Interviewer: How does a small protein grip a long, helical surface where greasy side chains sit among charged ones? It has to cover the former without stranding the latter away from water. Our target is a bacterial ArsR-family transcriptional regulator, and the binder is a 91-residue minibinder.

Target: MSRPAAGGDIFQAIADPTRRALLDRLRDGEQPVKQLAEPFAMSLPAISQHLQVLCEVGLVTQRREGRQRLYQLNPAPLKQVSEWVSHYEQFWQEKLAALGAYLENNRCSED

Starting binder: HPPARSEEEQRRKDFILASAEAAELIQEAVAKIELYKDGKAEEISIDDVKELISKSEKQEAILRRIKDYTKAALVKQVVRNLKILLELLQQ

Folding the sequences together gives this model.
Amino acid sequence: MSRPAAGGDIFQAIADPTRRALLDRLRDGEQPVKQLAEPFAMSLPAISQHLQVLCEVGLVTQRREGRQRLYQLNPAPLKQVSEWVSHYEQFWQEKLAALGAYLENNRCSED
Amino acid sequence: HPPARSEEEQRRKDFILASAEAAELIQEAVAKIELYKDGKAEEISIDDVKELISKSEKQEAILRRIKDYTKAALVKQVVRNLKILLELLQQ
């Protein structure tokens, strides 16, 4: 059985800005939940719920080290997102160019 | 503590993450510009646009460092578009 069904869940998992910020912090290495939570105005249980969602799609793994659980980024599922973006690179190039032209036409060019 | 297994594995992790970040930045930028086009400029936070510009500039540098010039060019266009949007919002 392949892993294609996880692609839909992976996009939902990364759509939330808090979860994206947590993934950004994990790029620097393994961290316990208390350290991950420091920049957020959220309770530790709330951050733990976000981490659980990321664990469920495989973006984050956990291991016990001593008295703590350490959370670690597993970027393999992001390959689906990367491949999806790559299939649409020409589309995005054209879209961004069209939006850029729209914005330039609205820019104050008269004064 | 054993070192990272290989430099190739670390580069692969960096490449995958950089591509995912680029996708997120592109989609966020497009969404904000589309709000502006739809006459919903009041829904666009100037602070959020400034933060997105900063994130996108950092991401462009990362993509250039790993030599993903195609995605770097996309993110560069994001930065250019967002800077114009910021000008329009501050009028």

Designer: The structures here are computed, so every effect on binding is a prediction and none is a measurement. The binder meets the target with helices 1 and 3. Each round mutates the template, meaning the best design so far.

Interviewer: What are E28->D and L74->R likely to do to binding?

Designer: Likely diminish it. Binder E28 has no lasting target contact, but L74 on helix 3 rests against target E89, W92, Q93 and L96. Arginine may suit that partly greasy patch poorly, though the variant has no reliable placement and either mutation could be responsible.

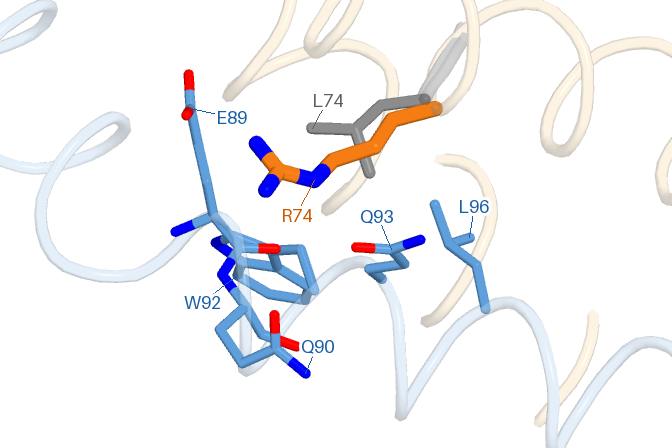
L74->R overlaid on the template's pose, with the old side chain gray, the new one orange, and target E89, Q90, W92, Q93 and L96 blue. The close-ups each come from a single predicted structure, whose polar contacts are dashed; the discussion ignores those that don't recur across predictions.

Interviewer: Assume V30->W is introduced. Is binding predicted to drop?

Designer: Yes, it's predicted to drop. Binder V30, on helix 1, nestles against target W92 and L99. The new binding geometry is uncertain, but tryptophan is plausibly too bulky for that space.

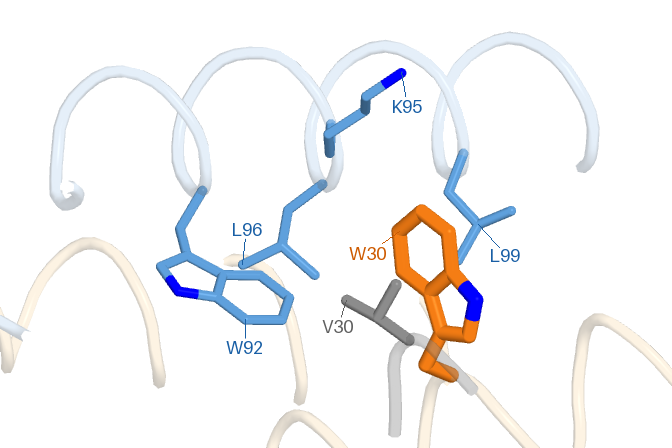
V30->W beside target W92, K95, L96 and L99.

Interviewer: Would K37->Y with I84->Q be a step backward?

Designer: Yes, predicted binding worsens sharply. Binder K37 lies against target Y102, and I84 against target L103, E104 and R107. Tyrosine adds a rigid ring, while glutamine makes a hydrophobic contact polar. With no dependable model of the complex, I can't divide the blame.

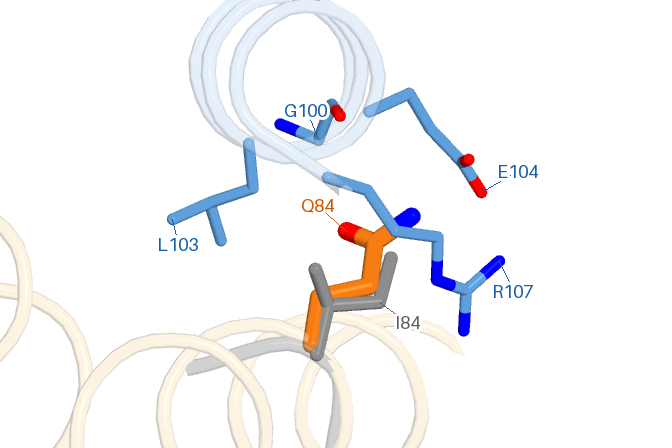
I84->Q overlaid on the template's pose, near target G100, L103, E104 and R107.

Interviewer: If we make N81->V, do we lose affinity?

Designer: Yes, predicted affinity falls. Binder N81, on helix 3, hydrogen-bonds to the backbone of target L96 and touches L103. Valine's side chain cannot make that bond, a likely cost, although the variant's position is unresolved.

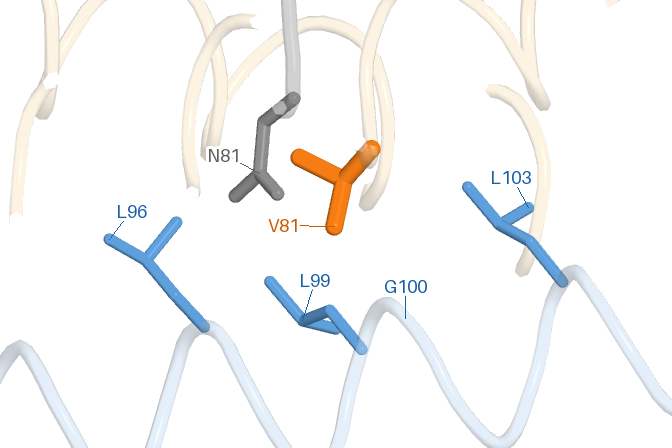
N81->V beside target L96, L99, G100 and L103.

Interviewer: Does A23->F give the target a stronger partner than the template?

Designer: No, an equivalent one is predicted. Binder A23, on helix 1, only grazes target V85, whereas phenylalanine reaches W92. Meanwhile binder I16 loses target P75, perhaps offsetting the gain. The template stays.

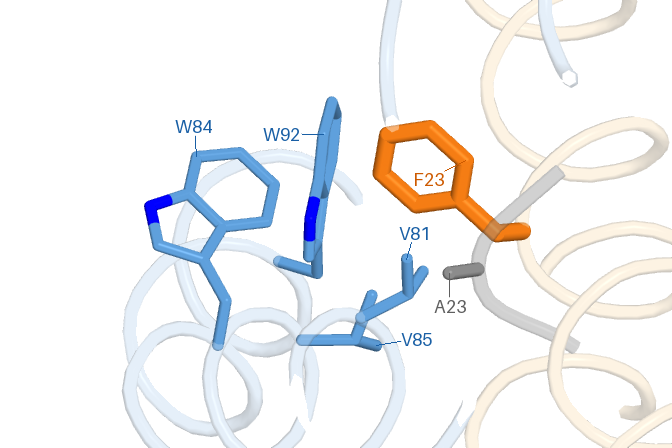
A23->F among target V81, W84, V85 and W92.

Interviewer: What are I16->M and E21->R likely to do to binding?

Designer: Likely nothing. Binder I16 touches target P75, L78 and K79, while E21 forms a salt bridge with target R27 but sits near the negative D24. Neither replacement keeps a steady contact. Relief of repulsion might compensate, but the contacts don't fully explain the tie.

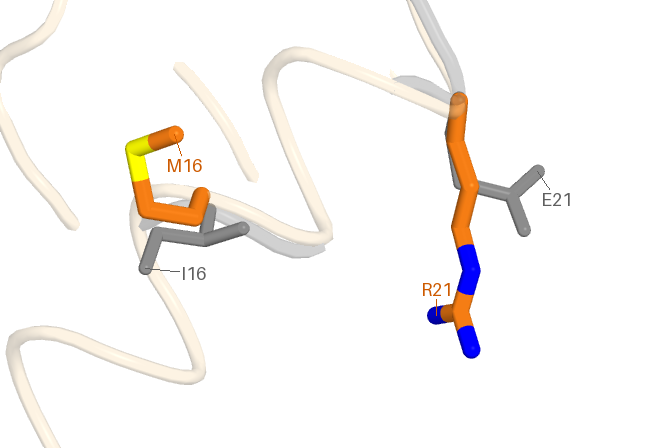
I16->M and E21->R, with the old binder overlaid on the new pose and no target residue close enough to draw.

Interviewer: Assume we introduce L74->I and V78->A. Is binding predicted to drop?

Designer: No, it's predicted to stay level. Binder I74 keeps target E89 and Q93 but gives up W92 and L96, and A78 touches target L96 as valine does. Helix 3 seems to tolerate these modest nonpolar swaps, though the template is unchanged.

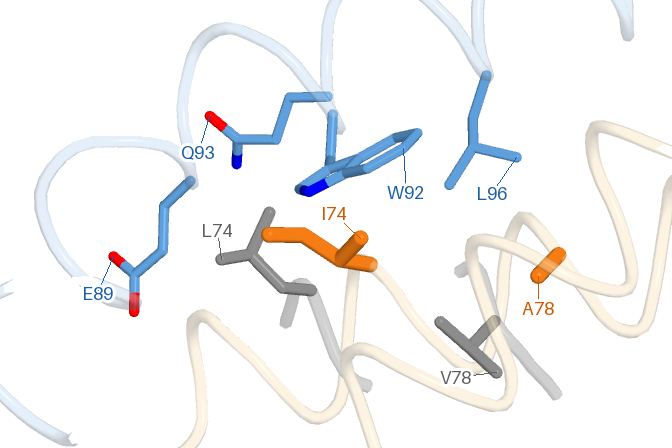
L74->I and V78->A facing target E89, W92, Q93 and L96.

Interviewer: Would I26->W with Q91->W set this binder back?

Designer: Yes, modelled binding worsens. Binder I26, on helix 1, leans on target W92, and the terminal Q91 has no regular partner. Crowding at position 26 is a reasonable guess, but the mutations come together and the variant can't be placed reliably.

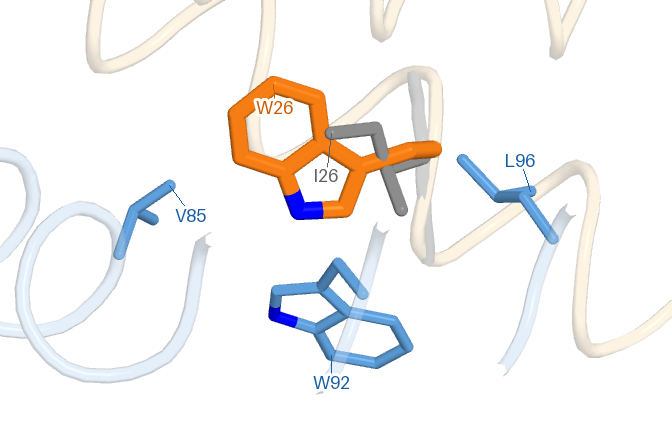
I26->W overlaid on the template's pose, near target V85, W92 and L96.

Interviewer: If we make A23->Y and K37->L, do we lose affinity?

Designer: No, affinity is predicted to hold. Tyrosine reaches beyond alanine to touch target W92 and hydrogen-bond to E89, and leucine keeps lysine's contact with target Y102. Other contacts come and go, with binder Y36 trading target Y102 for N106. Neither mutation is kept.

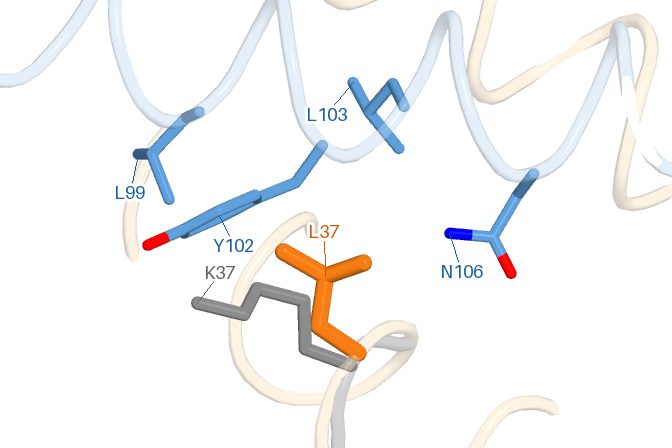
K37->L near target L99, Y102, L103 and N106, with the old binder overlaid on the new pose.

Interviewer: Does I26->E make a stronger partner for the target?

Designer: No, a weaker one, by prediction. A carboxylate replaces the binder's hydrocarbon next to target W92. No trustworthy arrangement emerges, but pulling that charge out of water would probably be costly.

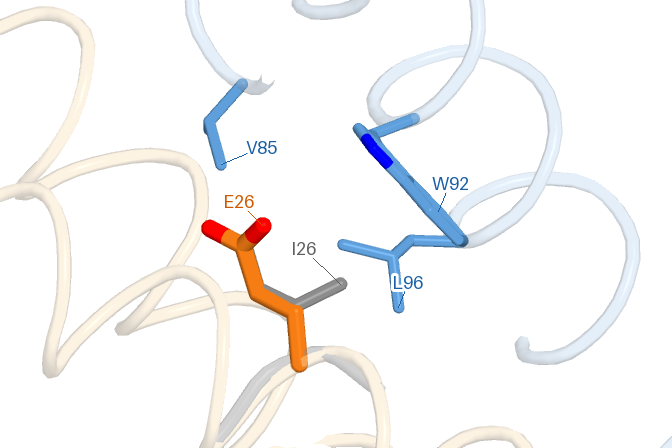
I26->E overlaid on the template's pose, near target V85, W92 and L96.

Interviewer: What's the likely effect of R5->F with K13->V?

Designer: They likely enhance binding. Binder R5, in the loop before helix 1, has no settled contact, whereas phenylalanine lies against target R27, L73 and P75. Position 13 moves from target P75 to R27 and L78, and binder Q10 gains a hydrogen bond to R27. The pair plausibly covers nonpolar surface while removing positive charge near that arginine. Both mutations enter the template.

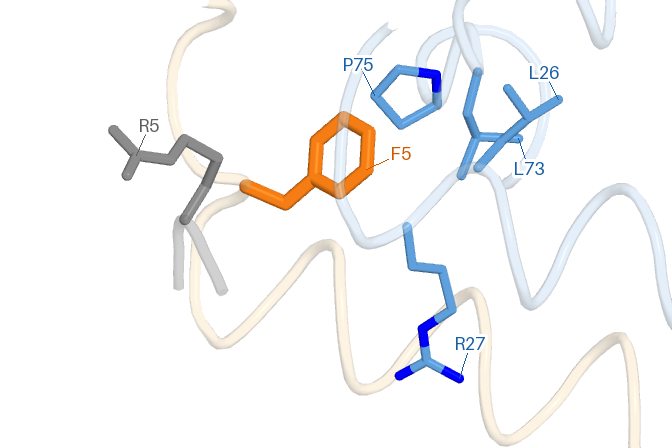
R5->F near target L26, R27, L73 and P75, with the old binder overlaid on the new pose.

Interviewer: Suppose that template takes K37->Y and L85->R. Is binding predicted to drop?

Designer: Yes, it's predicted to drop steeply. Binder K37 contacts target Y102, and L85 on helix 3 just brushes L103. The variant has no convincing bound arrangement. Both variants with K37->Y fare very badly, which casts suspicion on it, but neither isolates it.

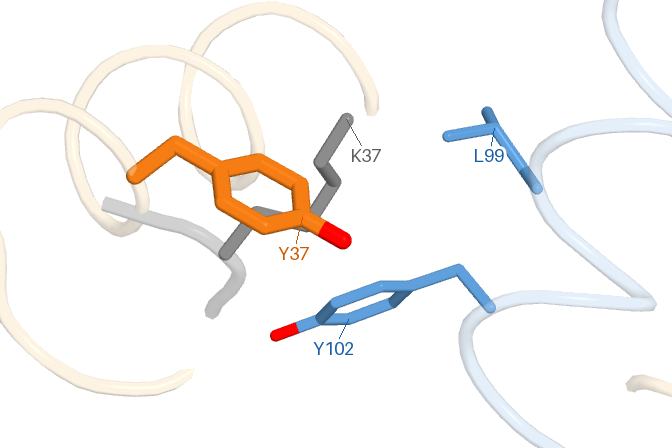
K37->Y overlaid on the template's pose, near target L99 and Y102.

Interviewer: Would A20->Q with I26->V be a step backward?

Designer: Yes, computed binding worsens. In this template, binder A20 fits against target I14 and R20, and glutamine retains only I14. Valine keeps isoleucine's contacts with target W92 and L96, while binder Q10 loses its hydrogen bond to R27. The longer glutamine may unsettle helix 1, though the shorter valine could contribute.

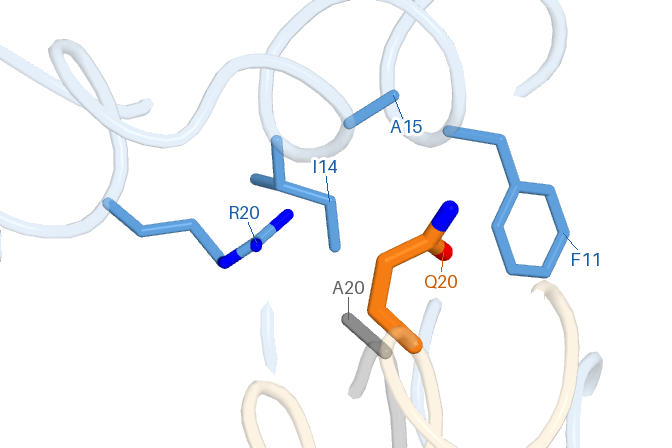
A20->Q beside target F11, I14, A15 and R20.

Interviewer: With E21->V and I26->K, do we lose affinity?

Designer: Yes, affinity is expected to fall. Binder E21 now forms a salt bridge with target R20, and valine keeps the touch without the charge pairing. Lysine still reaches target W92 and L96, but brings charge to a hydrophobic patch. Either change could account for the loss.

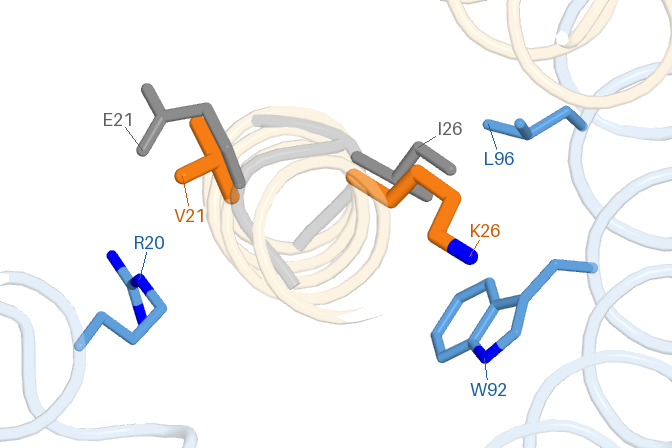
I26->K and E21->V with target R20, W92 and L96.

Interviewer: Does R12->N give the target a stronger partner?

Designer: No, the prediction is an equivalent one. Binder R12, early in helix 1, lies along target L78 and K79, while asparagine makes no persistent contact. Arginine apparently adds little net benefit there, but it stays in the template.

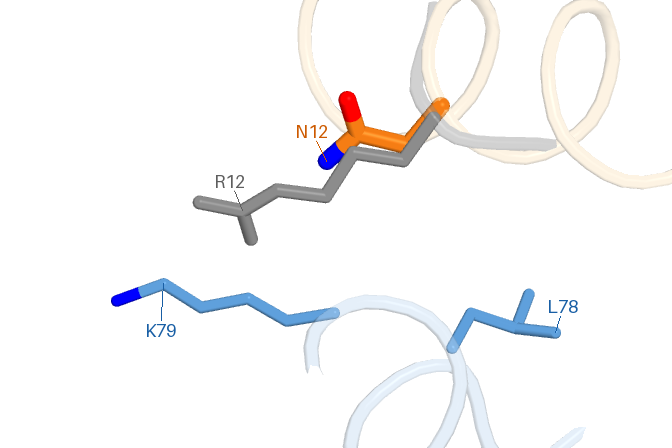
R12->N near target L78 and K79.

Interviewer: What's I16->G likely to do to binding?

Designer: Likely enhance it greatly. Binder I16 now presses on target L78, V81 and S82, which glycine scarcely reaches. Binder R12 gains target P75 and A76, and V13 gains L73, although binder Q10 loses its hydrogen bond to R27 and E24 its salt bridge to R20. Glycine usually destabilizes helices, but removing the side chain may let this one seat better. The template takes G16.

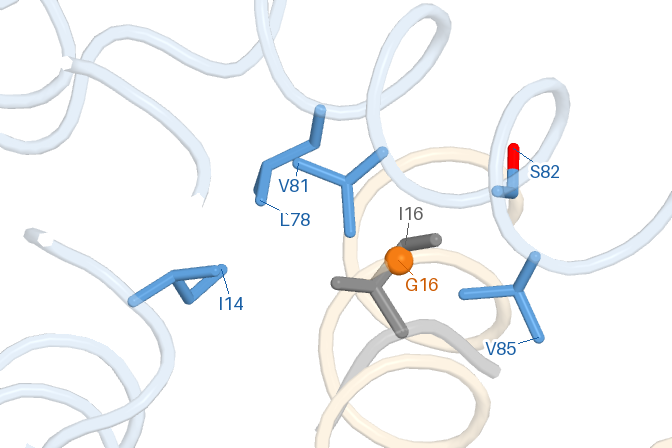
I16->G facing target I14, L78, V81, S82 and V85.

Interviewer: Assume R12->I and L74->I are added. Is binding predicted to drop?

Designer: No, it's predicted to rise. Binder I12 keeps target P75, L78 and K79 but drops A76, while I74 keeps E89 and Q93 but drops W92 and L96. Those losses don't explain a gain. Since L74->I appears in an earlier neutral pair, I suspect isoleucine suits the largely nonpolar patch at position 12, though that isn't isolated. Both are carried forward.

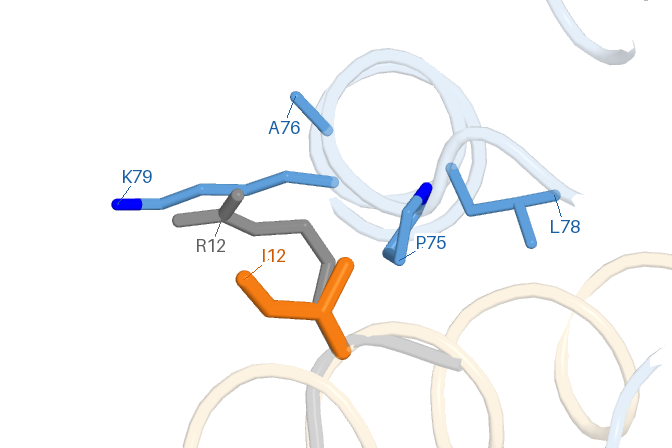
R12->I beside target P75, A76, L78 and K79.

Interviewer: Would K37->A be a step backward?

Designer: No, in the prediction it's more like standing still. Alanine touches target Y102 as lysine does, suggesting the binder needs neither length nor charge here. The template keeps K37.

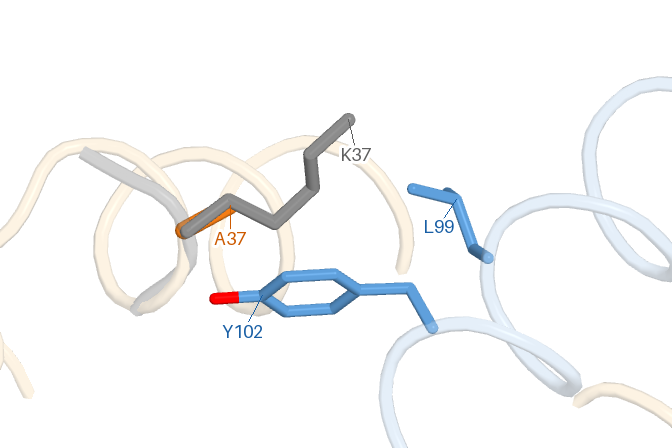
K37->A beside target L99 and Y102.

Interviewer: Which design ranks best overall?

Designer: The one carrying R5->F, R12->I, K13->V, I16->G and L74->I. Its predicted binding is far better than the start's, and its interface is modelled with confidence.

Final binder: HPPAFSEEEQRIVDFGLASAEAAELIQEAVAKIELYKDGKAEEISIDDVKELISKSEKQEAILRRIKDYTKAAIVKQVVRNLKILLELLQQ

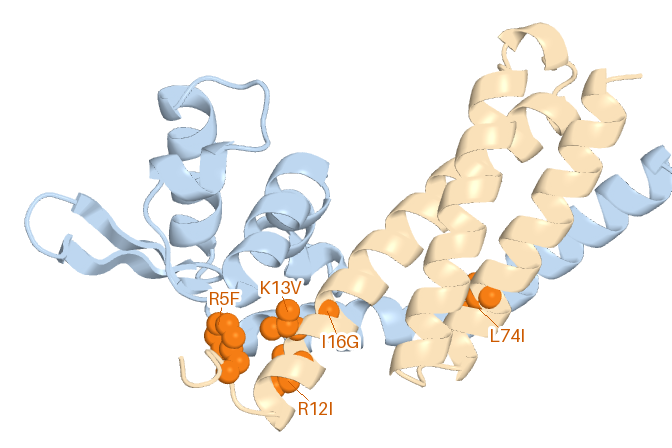
The whole final complex, with the target pale blue, the binder pale orange, and side chains that differ from the start as orange spheres.

Interviewer: So what does this target want from a binder?

Designer: The predictions favor hydrophobic side chains at binder positions 5, 12 and 13, around target L73, P75 and L78, with glycine at 16. Further along, they favor medium aliphatic residues, I26 and V30, against target W92 and L99, and N81 bonding to the backbone of target L96. The best design also keeps a small A20, aliphatic residues at 74 and 84, and salt bridges from binder D14, E21, E34, K71 and E87 to target R27, R20, K95, E89 and R107, respectively.

Position 23 accepts aromatic rings without evident benefit, and 37 accepts lysine, leucine or alanine. The clearest things to avoid are glutamate at 26, tryptophan at 30 and valine at 81. Paired mutations also cast doubt on other replacements at 26, glutamine at 20 or 84, valine at 21, tyrosine at 37, and arginine at 74 or 85.